Nanobody variants against adenylate kinase

This site on adenylate kinase mixes nonpolar side chains with many charged ones, especially arginines. A binder has to cover the greasy surface while offering partners to any charges it shields from water.

Target: MEGLGLILLGPPGSGKGTQAELFENRLGLKKISTGDILRDAIRKGTELGKLAKEHINRGELVPDDVVVALVEEALKKTSDGYILDGFPRTIEQAKRLDRILEKLGKKLDAAVLFAVPDEEIIKRLSARRVCPKCHAVYNMVTKPPKRDEICDICGTPLVMRDDDKPETVRRRIEVYRRDTEPLVDFYRNRGLLVEVKAVGDPEEVFNFIIGALKK

Starting nanobody: EVQLVESGGGVVQPGGSLRLSCAASGFTFEDALMYWYRQAAGIERELIAYIWLDFVEYYVDSVKGRFTISRDNSENTMYLQMNSLRAEDTGLYYCARAPGRDATFRPGDEEYLHWGQGTLVTVSS

Every structure and binding outcome here is a computer prediction, not a measurement. Numbering is sequential along each chain and follows no antibody scheme, and residues are the nanobody's unless marked as the target's. Each candidate is built on and compared with the incumbent, the best design so far.

Candidate 1 has threonine in place of Glu57, a CDR2 residue that grazes target Asn57. The change is predicted to impair binding. No reliable pose emerges, and so faint a contact does not explain the loss.

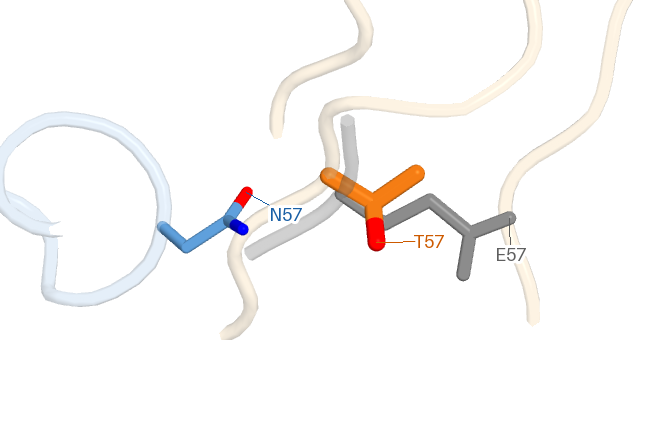
Threonine in place of Glu57 near target Asn57, with the old side chain gray, the new one orange and the target blue. Each close-up shows one of several predicted models, with close polar atoms joined by dashes; the discussion ignores those that don't recur across predictions.

Candidate 2 puts arginine in place of Phe105, which rests on target Ile56 from CDR3. The calculation disfavors it and leaves the pose uncertain. A charged group probably suits this nonpolar contact poorly.

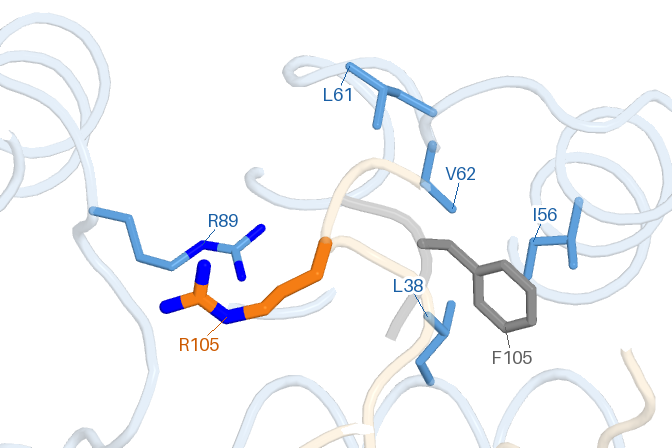
Arginine in place of Phe105, with target Leu38, Ile56, Leu61, Val62 and Arg89.

Candidate 3 has aspartate in place of Phe55, whose ring in CDR2 lies against target Ile42 and Lys53. It is predicted to bind more tightly and becomes the incumbent. Asp55 forms a salt bridge with target Lys53, the likely source of the gain. Elsewhere, Glu30 and Tyr50 gain hydrogen bonds, while Arg106 and Asp109 lose polar contacts.

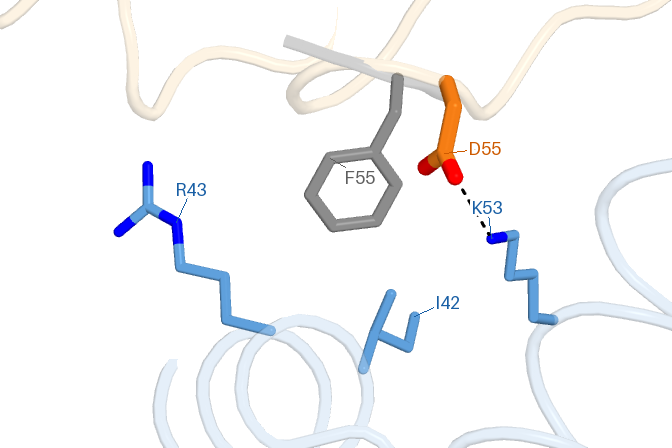
Aspartate in place of Phe55, with target Ile42, Arg43 and Lys53.

Candidate 4 alters CDR3, with leucine in place of Thr104 and arginine in place of Asp109. Thr104 hydrogen-bonds to target Thr34 and Arg89, and Asp109 just reaches the latter. The pair is predicted to be neutral and is dropped. Leu104 meets target Thr34, Gly35 and Leu38, and Arg109 pairs with target Asp179, perhaps only offsetting the lost hydrogen bonds.

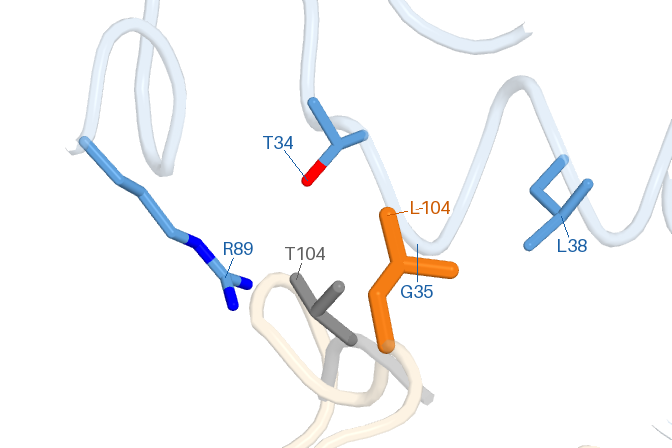
Leucine in place of Thr104, with target Thr34, Gly35, Leu38 and Arg89.

Candidate 5 tries tryptophan in place of Phe105, still resting on target Ile56. Predicted binding is about the same, and the incumbent stands. The larger ring only brushes target Gly59 and Leu61, so its bulk seems to add little.

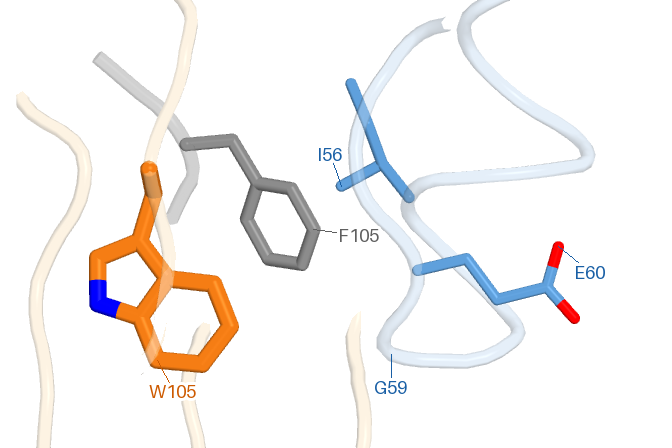
Tryptophan in place of Phe105, with target Ile56, Gly59 and Glu60.

Candidate 6 has phenylalanine in place of Val56, which touches target Lys53 and Ile56, and glutamate in place of Arg106, which lies along target Leu61 and the like-charged Arg89. The predicted effect is strongly negative, with no dependable pose. The ring may crowd CDR2, or the arginine's packing may outweigh its repulsion, but the two cannot be separated.

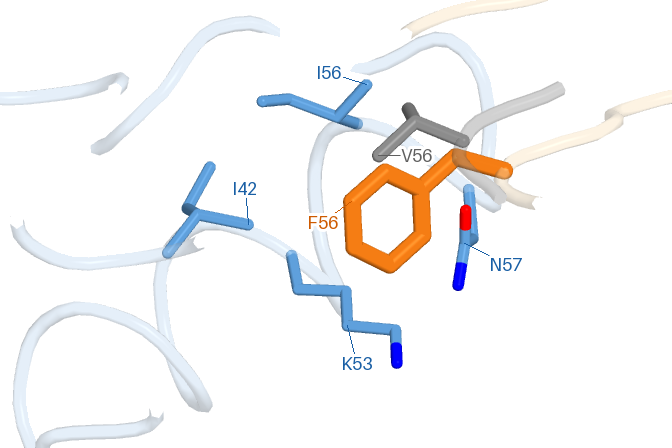
Phenylalanine in place of Val56, with target Ile42, Lys53, Ile56 and Asn57.

Candidate 7 combines threonine in place of Arg101, a CDR3 salt-bridge partner of target Asp36, with arginine in place of Asp109, which grazes target Arg89. The calculation favors it, and both changes carry forward. Thr101 hydrogen-bonds to target Asp85, Asp31 gains a salt bridge to target Arg39, and Arg109 finds no stable partner. The rearranged polar contacts may explain the gain, though neither change can be credited alone.

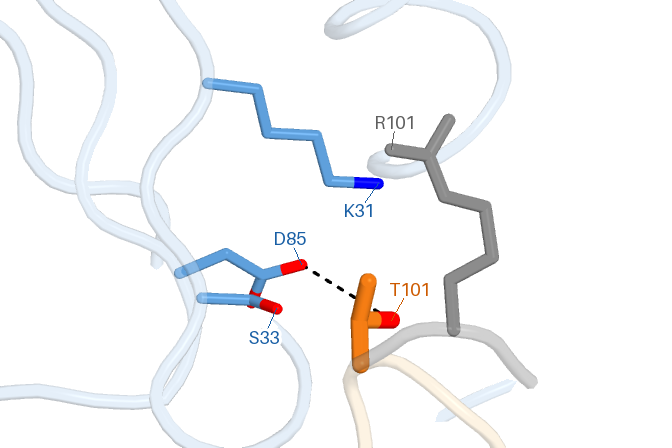
Threonine in place of Arg101, the old binder overlaid on the new pose, with target Lys31, Ser33 and Asp85.

Candidate 8 has only leucine in place of Thr104, which now leans on target Arg89. The change is predicted to improve binding and is kept. Leu104 packs against target Ile56, and its backbone hydrogen-bonds to that of target Val62. Phe105 gains contact with target Val67 and Arg89, and Asp102 trades target Lys16 for Arg89. A nonpolar anchor appears to reseat the loop.

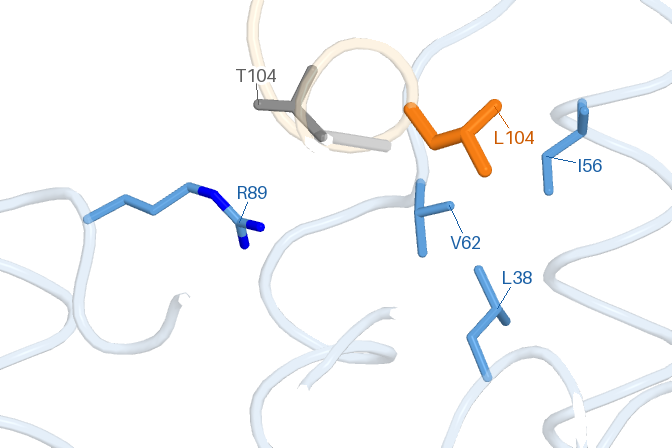
Leucine in place of Thr104, with target Leu38, Ile56, Val62 and Arg89.

Candidate 9 puts histidine in place of Leu104, the partner of target Ile56 and Val62, and lysine in place of CDR3's Tyr112, which lies on target Arg172 and hydrogen-bonds to the backbone of target Tyr176. It is predicted to bind much more weakly. His104 shifts to target Val67 without the backbone bond, and Lys112 sits near target Arg89. Lost anchoring and charge repulsion could both contribute.

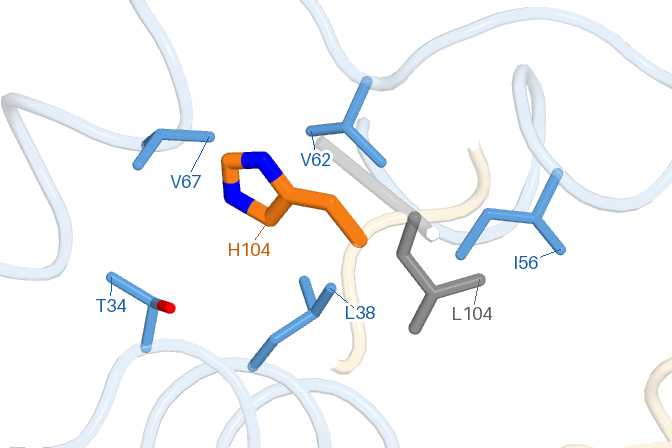
Histidine in place of Leu104, with target Thr34, Leu38, Ile56, Val62 and Val67.

Candidate 10 has tyrosine in place of Trp52, arginine in place of Leu53 and isoleucine in place of Leu104. Both CDR2 residues cover target Arg39 and Ile42, Trp52 also reaches target Leu38 and Ile56, and Leu104 holds target Ile56 and Val62. The set is predicted to be highly deleterious, and no convincing pose results. A smaller ring, a positive charge beside target Arg39 and branching near the loop backbone are all possible causes.

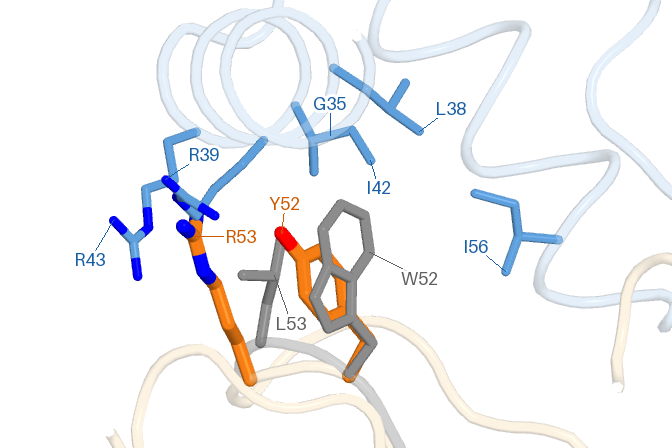
Tyrosine in place of Trp52 and arginine in place of Leu53, overlaid on the earlier pose, with target Leu38, Arg39, Ile42 and Ile56.

Candidate 11 again has threonine in place of Glu57, whose backbone now hydrogen-bonds to target Asn57. The change is predicted to be neutral and is not kept. The bond persists, presumably because it needs no particular side chain, although the same change was disfavored in the starting design.

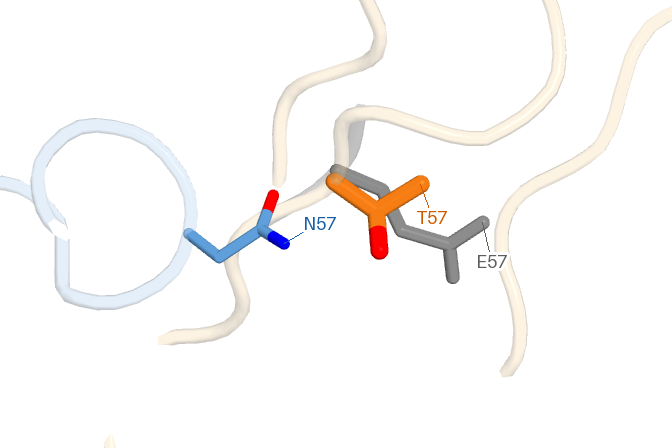
Threonine in place of Glu57, with target Asn57.

Candidate 12 joins threonine in place of Glu57 with aspartate in place of Gly100 and leucine in place of Thr101. Glu57 bonds to target Asn57, Gly100 has no lasting contact, and Thr101 touches target Gly35. The predicted effect is positive, and all three enter the incumbent. Thr57 keeps the backbone bond, Asp100 skims target Pro12, and both Leu101 and Phe105 cover target Gly35. Since Thr57 alone is neutral in this background, the CDR3 pair probably helps, perhaps through closer packing.

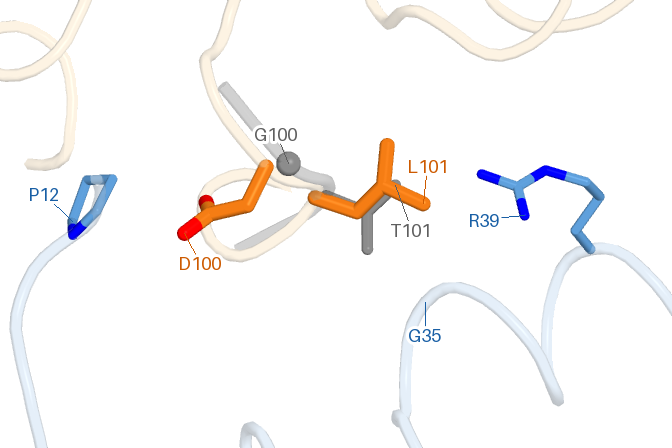
Leucine in place of Thr101 and aspartate in place of Gly100, with target Pro12, Gly35 and Arg39.

Candidate 13 has histidine in place of CDR2's Tyr50 and asparagine in place of Tyr112. Tyr50 lies on target Ile56 and hydrogen-bonds to its backbone, while Tyr112 covers target Pro12 and Arg172 and bonds to the target backbone at Arg172 and Tyr176. The calculation disfavors the pair. His50 keeps only the hydrogen bond, and Asn112 scarcely reaches target Arg172, suggesting that the large rings supply useful packing.

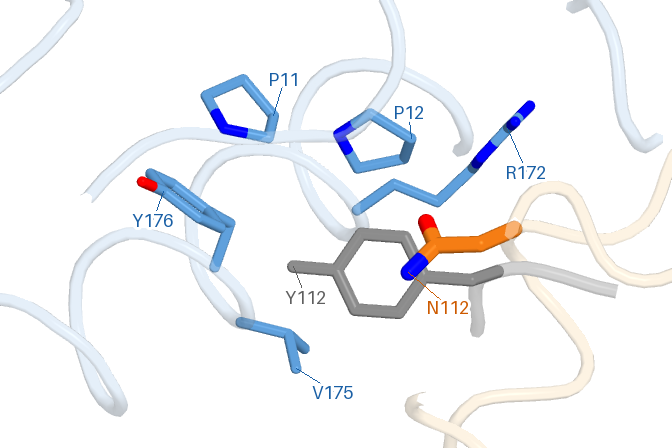
Asparagine in place of Tyr112, with target Pro12, Arg172, Val175 and Tyr176.

Candidate 14 carries phenylalanine in place of Leu104, isoleucine in place of Pro107 and tyrosine in place of His114, all in CDR3. Leu104 holds target Ile56 and Val62, Pro107 grazes target Leu61, and His114 brushes target Arg161 and Asp163. The set is predicted to impair binding. Phe104 keeps the leucine's contacts and adds target Leu38, Ile107 remains marginal, Tyr114 has no steady partner, and Phe105 leaves target Gly35. These small shifts give no clear explanation.

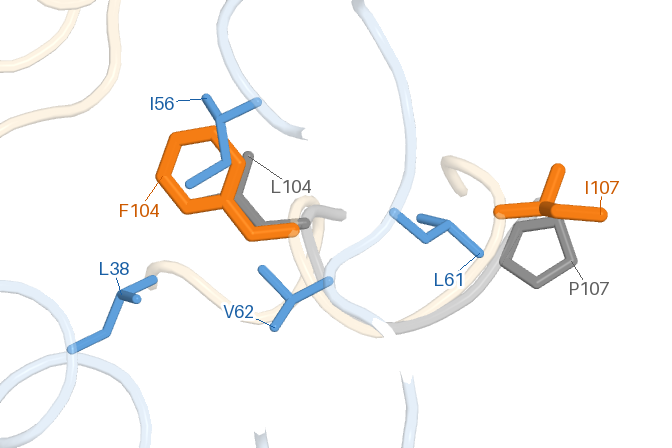
Phenylalanine in place of Leu104 and isoleucine in place of Pro107, with target Leu38, Ile56, Leu61 and Val62.

Candidate 15 puts tryptophan in place of both Asp102 and Phe105. Asp102 forms a salt bridge with target Arg89, and Phe105 nests among target Thr34, Gly35, Leu38, Val62, Val67 and Arg89. Predicted binding is far weaker. Trp102 lies against target Arg89 with no charge to pair, and Trp105 loses target Gly35 and Arg89. The missing salt bridge, crowding or both may be responsible.

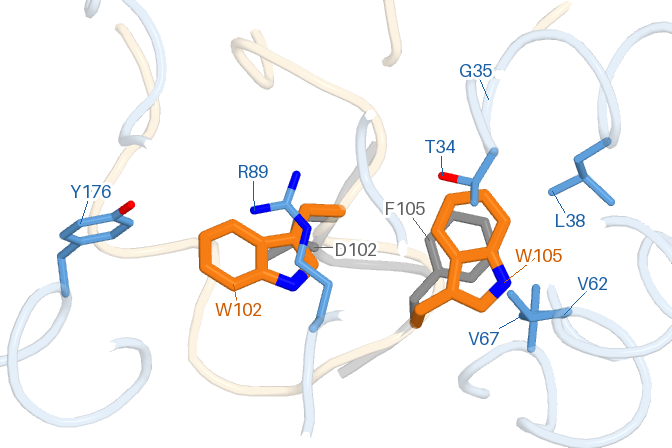
Tryptophan in place of Asp102 and Phe105, with target Thr34, Leu38, Val62, Val67 and Arg89.

Candidate 12 is the best overall, with a confidently modelled interface, and is predicted to bind far more tightly than the start. It carries Asp55, Thr57, Asp100, Leu101, Leu104 and Arg109.

Final nanobody: EVQLVESGGGVVQPGGSLRLSCAASGFTFEDALMYWYRQAAGIERELIAYIWLDDVTYYVDSVKGRFTISRDNSENTMYLQMNSLRAEDTGLYYCARAPDLDALFRPGREEYLHWGQGTLVTVSS

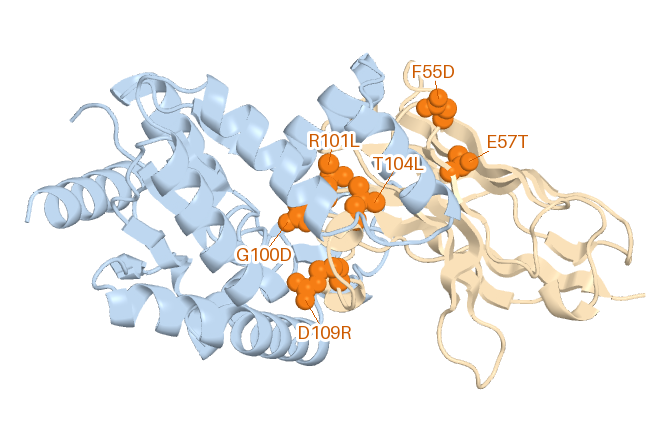
The final complex, with the target pale blue, the binder pale orange and side chains that differ from the start as orange spheres.

The predictions favor nonpolar cover for the target's Leu38, Ile42, Ile56, Val62 and Val67, supplied by aromatic Tyr50, Trp52 and Phe105 and aliphatic Leu53, Val56 and Leu104. Around this core they favor acidic partners for basic residues, with Asp55 at target Lys53, Asp102 at target Arg89 and Glu111 at target Arg171, and a Tyr112 that both packs and hydrogen-bonds. Asp55 and Leu104 have the clearest support, because each is predicted to help as a single change. The calculation disfavors arginine at 105, along with combinations that shrink the rings at 50, 52 or 112, add bulk at 56, 102 or 104, or bring new positive charge near the target's arginines.